Substitutions in a minibinder against a spirochaete polymer-forming cytoskeletal protein

The binder covers a stretch of strands and loops near the N-terminus of its target, a polymer-forming cytoskeletal protein from Spirochaetota. This surface offers exposed backbone, hydrophobic side chains and several asparagines and threonines. All structures and binding effects here are model predictions, and experiments might show otherwise.

Target sequence: MNKKERPSFLDKVVTTFGPETNFNGNLNFKTSLKICGTFKGTIKTEGYLEISPEANVEAEIEAGTVKIAGILRGNINKSERAELINSAQMYGNITTKILKIEDGVIFQGECKMVK

Starting binder, 91 residues: GEDEETLIFDFDLNPDPDDDDEPDKIDVDPFVPDPDDDDEYVATLKIYFYGNPPQIIVIKTNAPATIPATQDGNILRLTIKIDPDDKYDDD

Computed backbone of the complex, before any changes:
Amino acid sequence: MNKKERPSFLDKVVTTFGPETNFNGNLNFKTSLKICGTFKGTIKTEGYLEISPEANVEAEIEAGTVKIAGILRGNINKSERAELINSAQMYGNITTKILKIEDGVIFQGECKMVK
Amino acid sequence: GEDEETLIFDFDLNPDPDDDDEPDKIDVDPFVPDPDDDDEYVATLKIYFYGNPPQIIVIKTNAPATIPATQDGNILRLTIKIDPDDKYDDD
Repeated sequence: MNKKERPSFLDKVVTTFGPETNFNGNLNFKTSLKICGTFKGTIKTEGYLEISPEANVEAEIEAGTVKIAGILRGNINKSERAELINSAQMYGNITTKILKIEDGVIFQGECKMVK
Repeated sequence: GEDEETLIFDFDLNPDPDDDDEPDKIDVDPFVPDPDDDDEYVATLKIYFYGNPPQIIVIKTNAPATIPATQDGNILRLTIKIDPDDKYDDD
């Protein structure tokens, strides 16, 4: 019996907070999360955060990678990579090493690029 | 079984740093399969605060899982344990 190398696919085991989600508080996790519902408060992770097109998030965020396709009101206070994609709408400031903004995104705030 | 994957989500349920509110009750409905889709599993978390409607978190995974939850003061820890998947391993 060969033990195959298990792929490092944290994105294959998808944890999603569904659109019915409505939460207010501070959230801390290490791996990955997709938010499709309503979230208010703070989000802190070393890993990956995705804000889906249907999501409405009002939060202060620290993430390894954050990908925004929905509405974010608040700040990305620390990240390695921030991406605003699809028809994202972000109102707040971004501090990140890498920033990607697709055409047609609404971004209203300041970006501070760090090393 | 081989490896068990563990996903930890820590919720601090006190959004106002000047208050020390704690939830009254936390209900966790464990993961159940979607009857129309054997590859999806859904759990529901309801968090009750005194004088407020419950907050609801619907959690979806694509693998069988358990969702132990513990509470220590304002911190709710969800520990989602993904059972070993026979799809990867023929043991």

Initially, the binder's first strand pairs with target Asn26 and Asn28, and its fourth with target Thr16, Gly18 and Asn22. Hydrophobic binder side chains meet target Phe17, Phe23 and Leu27. Each design is compared with the parent, the best design up to that point, and all substitutions are in the binder.

1. Ile8Glu + Asp38Pro + Lys60Tyr is predicted to be neutral. Glu8 gains backbone pairing with target Asn28, Tyr60 rests against target Gly18, and Pro38 makes no steady contact. The binder shifts, however, losing its Glu5 salt bridge to target Arg6 and its Phe9 contact with target Thr15. Gains and losses may cancel, and the parent stays.

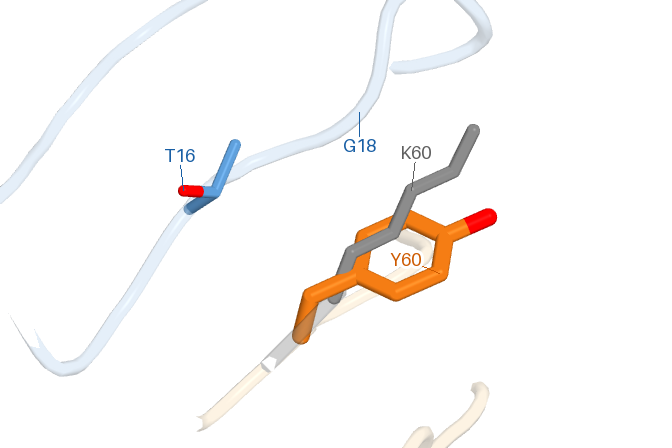
Lys60Tyr beside target Thr16 and Gly18, with the old side chain gray, the new one orange and target residues blue. In every panel, a dashed line is a polar contact in that particular model; the discussion ignores those that don't recur across predictions.

2. Leu7Met + Asp10Gly + Ile57Ala is strongly disfavored by the calculation, which finds no reliable placement for the binder. In the parent, Ile57 covers target Phe17, Thr21 and Phe23, Asp10 pairs with target Asn28, and Leu7 meets target Thr31. Alanine probably leaves a cavity, while flexible glycine may loosen the paired strand.

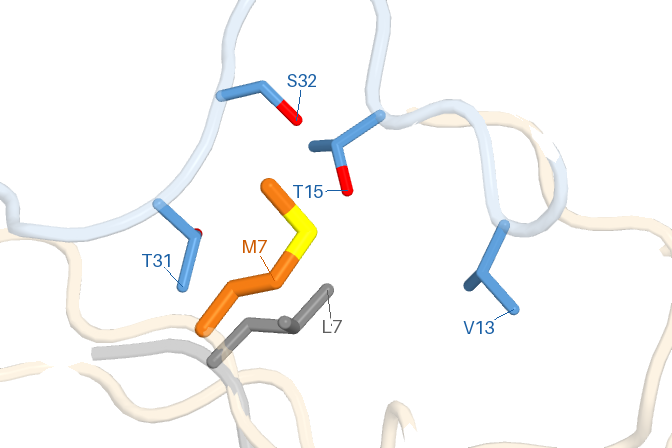
Leu7Met overlaid on the parent's pose, near target Val13, Thr15, Thr31 and Ser32.

3. Asp12Gln + Ile47Asn + Asp85Gln gives a much poorer predicted binder, with no dependable bound structure. Asn47 puts a polar amide where isoleucine contacted the ring of target Phe23, a plausible cost. Gln12 also alters a hydrogen-bonding partner of target Asn26, whereas Asp85 only grazed target Arg6.

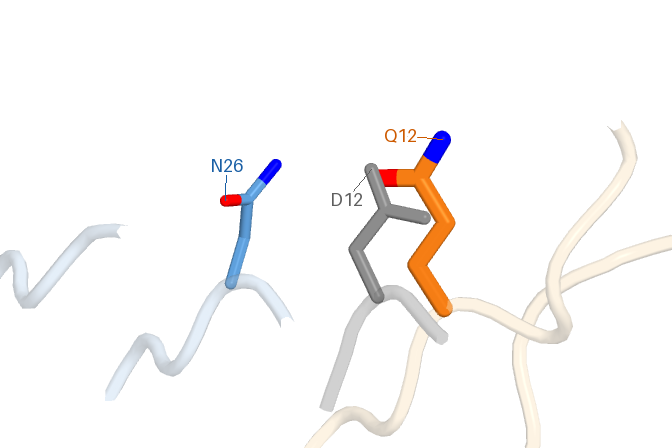
Asp12Gln superimposed on the parent's pose, next to target Asn26.

4. With Asp12Glu + Lys60Tyr + Asn62Pro, the modelled interaction gets stronger, and this design becomes the parent. Glu12 preserves the bonds to target Asn26. Tyr60 keeps its pairing with target Thr16, lies against Gly18 and hydrogen-bonds to Glu20, a bond absent in design 1. Pro62 trades hydrogen bonds to the target backbone for nonpolar contact with Val14. Binder Glu5 loses its salt bridge to target Arg6, which thus seems dispensable. No single substitution can be credited.

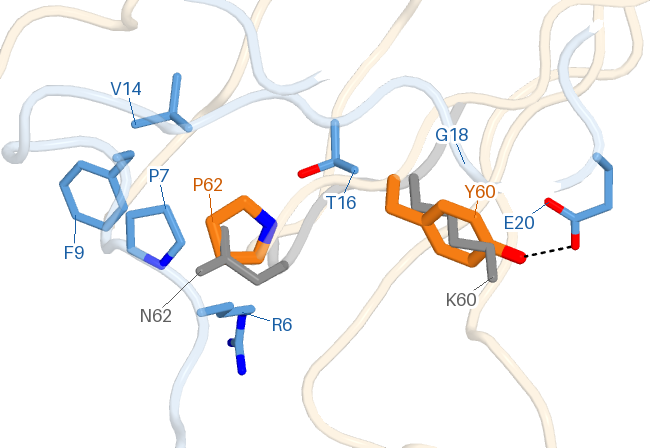
Lys60Tyr and Asn62Pro, with target residues including Val14, Thr16, Gly18 and Glu20.

5. Phe9Ile + Asp39Trp + Pro62Tyr is predicted to be highly deleterious. Binder Phe9 reached target Thr15, Phe17, Leu27, Phe29 and Leu33; in a shifted pose, the smaller isoleucine meets Phe17, Phe23 and Leu27. Binder Asp10 switches its pairing from target Asn28 to Asn26. Trp39 gains contacts with target Glu5 to Pro7, and Tyr62 with target Val13, but these apparently cannot offset the disturbed core.

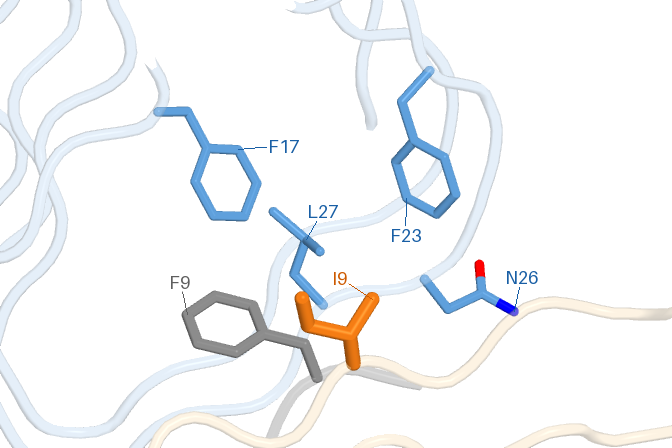
Phe9Ile with the parent laid onto the new pose, among target Phe17, Phe23, Asn26 and Leu27.

6. The calculation heavily disfavors Ile57Asp + Tyr60Arg + Ala63His and cannot place it with confidence. Asp57 would bury a charge against target Phe17 and Phe23, the likeliest problem. Arg60 also removes the ring that lay on target Gly18, while Ala63 had no steady contact to lose.

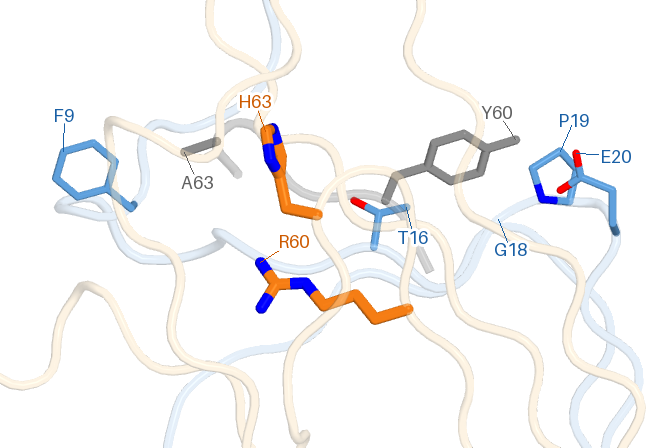
Tyr60Arg and Ala63His overlaid on the parent's pose, near target Thr16, Gly18, Pro19 and Glu20.

7. Glu12Ala + Asp39His + Pro62Asp makes the modelled interaction much weaker. Ala12 loses the hydrogen bonds to target Asn26, Asp62 contacts target Val13 instead of Val14, and His39 only brushes target Thr16. As the binder shifts, its Phe9 leaves target Thr15 and Phe29. Position 12 may help hold the first strand in place.

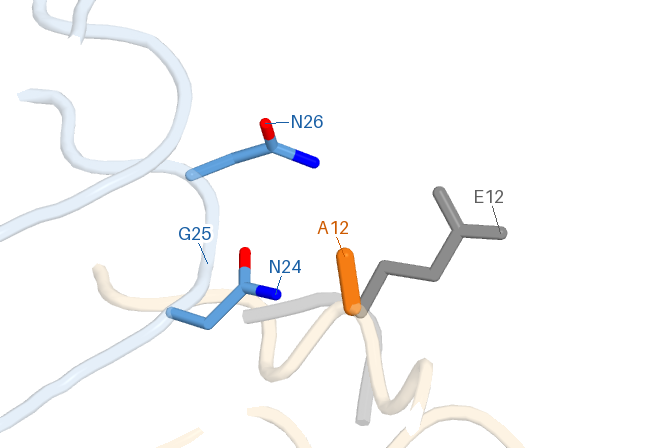
Glu12Ala with the parent fitted onto the new pose, beside target Asn24, Gly25 and Asn26.

8. Glu12Asp + Leu13Asn + Ile47Leu is a poorer predicted binder. Leu47 still meets target Phe23, but Asn13 gives up that ring for a hydrogen bond to target Asn26, which Asp12 now scarcely reaches. The binder shifts, and its Phe9 again leaves target Thr15 and Phe29. Since Asp12 bonded well in the starting design, the loss of Leu13 is the more plausible cause.

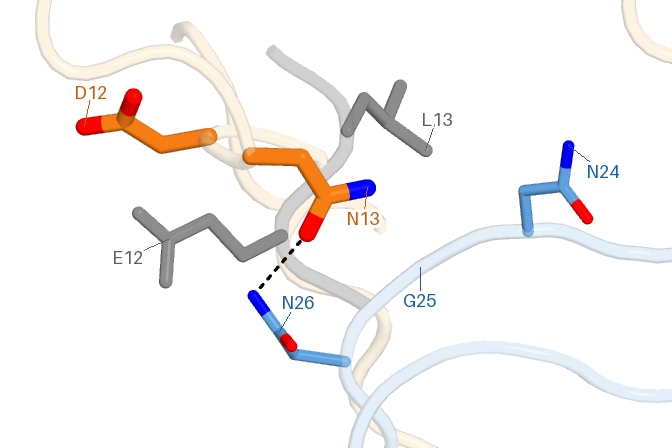
Glu12Asp and Leu13Asn with the parent laid onto the new pose, by target Asn24, Gly25 and Asn26.

9. Asp10Glu + Pro62Ala + Pro84Lys is markedly deleterious in the prediction. Glu10 no longer pairs with target Asn28, Ala62 retains only a glancing contact with target Val14, and position 84 has no steady contact before or after. Keeping the charge at position 10 does not preserve the pairing here, and removing two prolines may also loosen the binder's loops.

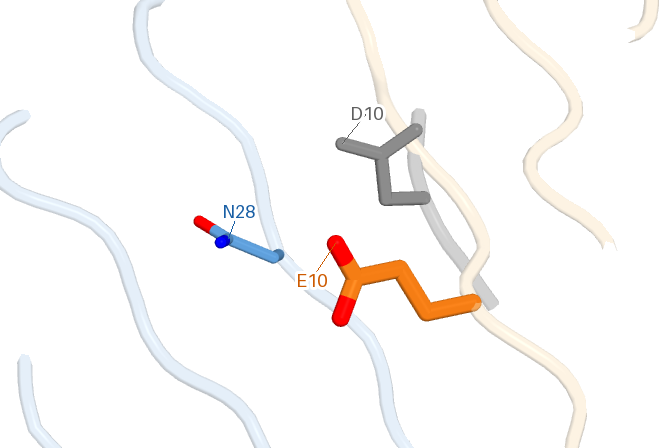
Asp10Glu beside target Asn28.

10. For Leu7Gln + Phe11Ile + Gln55Ser, predicted binding is far poorer and no trustworthy pose emerges. Phe11 lay among target Phe17, Phe23 and Leu27, and Gln55 contacted target Phe23 and hydrogen-bonded to the Asn24 backbone. Both replacements are probably too short for those roles. Gln7 also puts a polar group where leucine met target Val14 and Thr31.

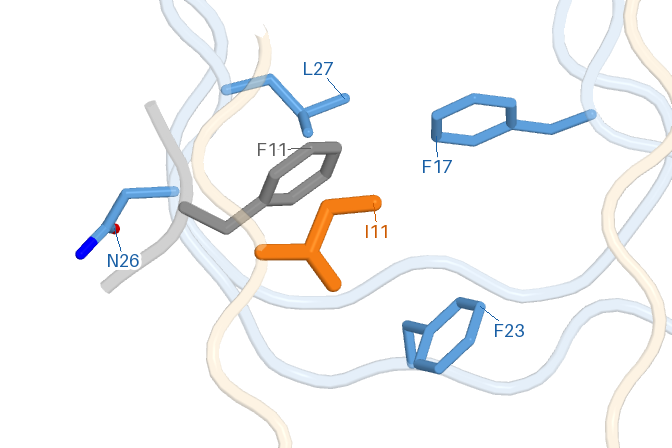
Phe11Ile among target Phe17, Phe23, Asn26 and Leu27.

11. Ile8Phe + Asp10Ser + Gln55Leu is also strongly disfavored by the calculation, and its placement is unresolved. Leucine cannot form the side-chain hydrogen bond from Gln55 to target Asn24, and Ser10 alters the residue paired with target Asn28. Ile8 made only marginal contact, so its role is unclear.

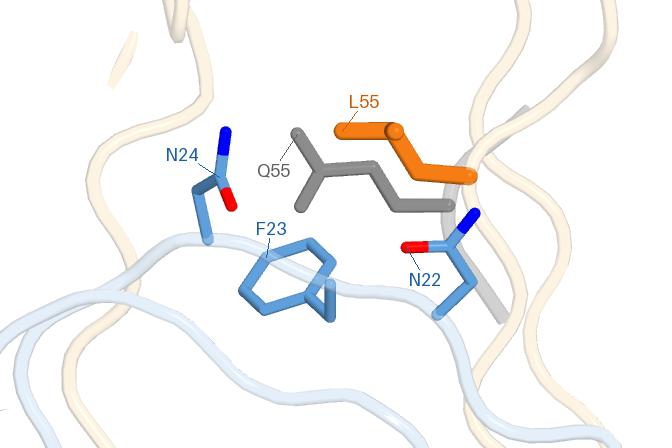
Gln55Leu near target Asn22, Phe23 and Asn24.

12. Phe9Trp + Asp10Leu + Pro84Trp greatly weakens the modelled interaction, leaving no credible complex. Tryptophan may crowd the site that binder Phe9 fills around target Phe17, Leu27 and Leu33. Leu10 again replaces the aspartate paired with target Asn28, while Pro84 had no steady target contact.

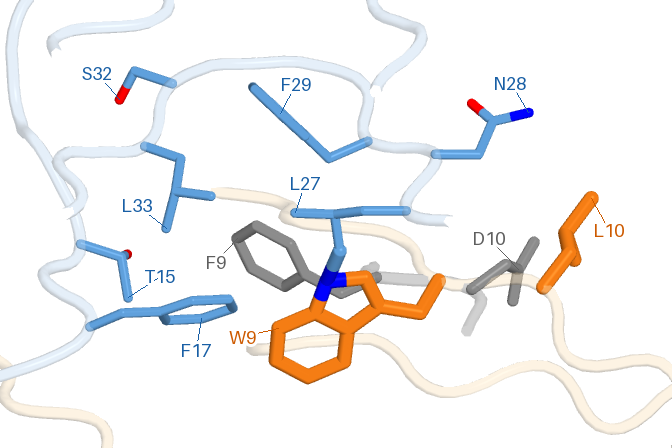
Phe9Trp and Asp10Leu, with target residues including Phe17, Leu27, Asn28, Phe29 and Leu33.

13. Ile8Val + Phe9Trp + Pro62Lys is a far poorer predicted binder. Trp9 reaches the same target residues as phenylalanine, and Val8 remains peripheral. Lys62 largely loses target Val14, and binder Ile57 loses target Thr21. These modest changes do not fully explain so large a drop, though the bigger ring may fit under strain.

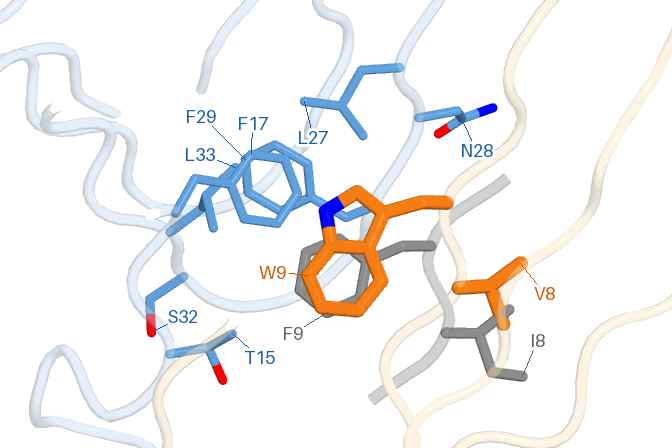
Phe9Trp and Ile8Val near target Thr15, Phe17, Leu27, Asn28, Phe29 and Leu33.

14. The prediction for Ile8Gln + Asp39Tyr + Ile57Asn is severely deleterious, with no reliable binding mode. In the parent, Ile8 only skims target Asn28 to Lys30, and Asp39 has no steady contact. Suspicion therefore falls on Asn57, a polar replacement facing target Phe17 and Phe23.

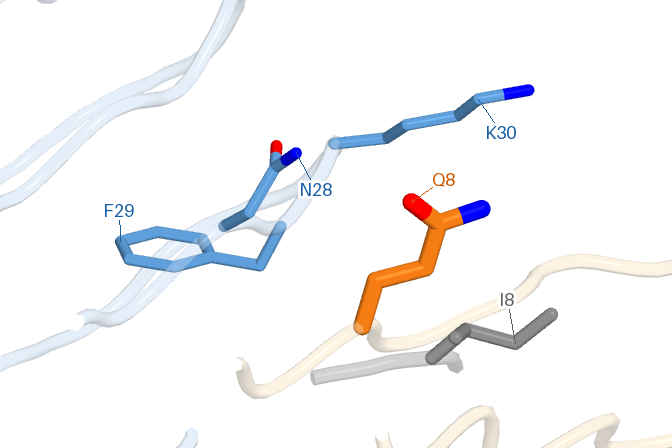
Ile8Gln alongside target Asn28, Phe29 and Lys30.

15. Glu5Gln + Ile8Leu + Ile57Val is much disfavored by the calculation, again without a convincing pose. Binder Glu5 and Ile8 had only faint contacts. Valine is just one carbon smaller than isoleucine, so the fit against target Phe17 and Phe23 may be exacting, although this substitution is not tested alone.

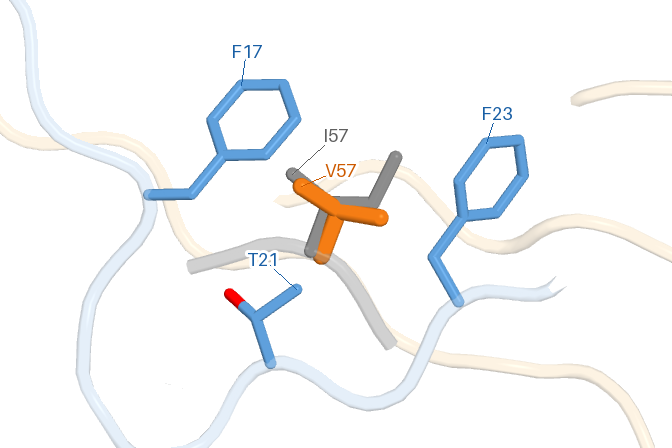
Ile57Val facing target Phe17, Thr21 and Phe23.

16. Asn14Ser + Asp16Asn + Thr61Val is predicted to be beneficial and becomes the parent. Ser14 and Asn16, at positions that lacked steady contacts, now lightly touch target Asn24, with Ser14 also near target Gly25. Val61 brushes target Thr15 rather than Val14. Such faint contacts do not explain the gain; valine's preference for strands, or one fewer charge in the loop, might contribute.

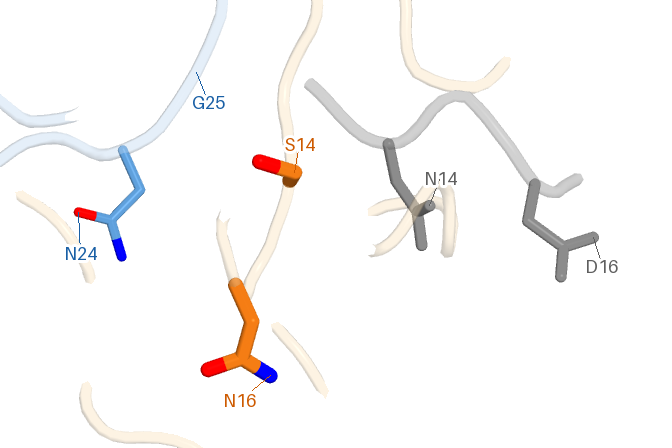
Asn14Ser and Asp16Asn near target Asn24 and Gly25.

17. Lys25Glu + Asp38Pro + Glu40Arg leaves the modelled interaction essentially unchanged, and the parent is retained. None of these positions contacts the target steadily before or after, which probably explains why even charge reversals are tolerated.

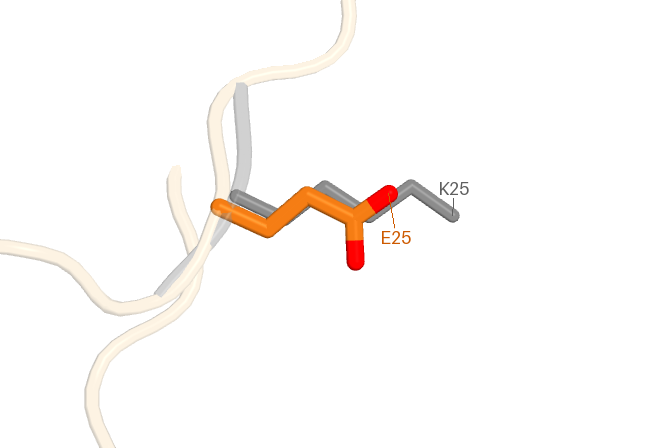
Lys25Glu, with no target residue close enough to be drawn.

18. Leu7Asp + Ile67Ala + Pro84Leu is neutral in the prediction and is not carried forward. Asp7 exchanges nonpolar contact with target Thr31 for hydrogen bonds to Thr15 and Thr31, whose hydroxyls suit a carboxylate. Ala67 makes no steady contact, Leu84 grazes target Lys12, and binder Glu5 settles against target Val14. Position 7 apparently need not be hydrophobic.

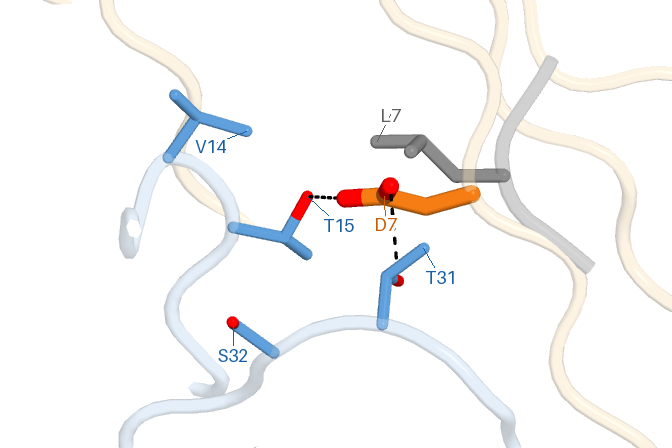
Leu7Asp among target Val14, Thr15, Thr31 and Ser32.

Design 16 is the best overall, with a confidently modelled interface, and is a far better predicted binder than the starting design. It carries Asp12Glu + Asn14Ser + Asp16Asn + Lys60Tyr + Thr61Val + Asn62Pro.

Final binder sequence: GEDEETLIFDFELSPNPDDDDEPDKIDVDPFVPDPDDDDEYVATLKIYFYGNPPQIIVIYVPAPATIPATQDGNILRLTIKIDPDDKYDDD

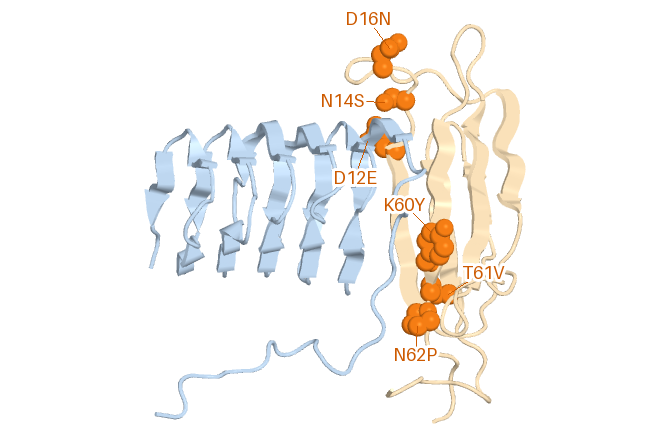
The whole final complex, with the target pale blue, the binder pale orange and side chains that differ from the start as orange spheres.

Against this target, the predictions favor two paired binder strands with a closely fitted hydrophobic core between them. Binder Asp10 and Glu12 pair with target Asn28 and Asn26, while binder Ile56, Val58 and Tyr60 pair with target Asn22, Gly18 and Thr16. The favored core has phenylalanines at binder positions 9 and 11, against target Phe17 and Leu27, and aliphatic side chains at 13, 47, 57 and 59, covering target Phe23 and Phe17. At the rim, the models favor an acidic residue at 12 bonding to target Asn26, Gln55 reaching the target Asn24 backbone, and Tyr60 over target Gly18 and Glu20. Pro62 is worth keeping, although its contact with target Val14 is not steady in the final model.

Because substitutions always come in groups, these preferences are inferences. Binder position 7 and positions away from the interface, such as 25, 38 and 40, appear permissive. The predictions argue against replacing binder Asp10, resizing the rings at 9 and 11, shortening Ile57, or placing polar or charged side chains against the target's central phenylalanines.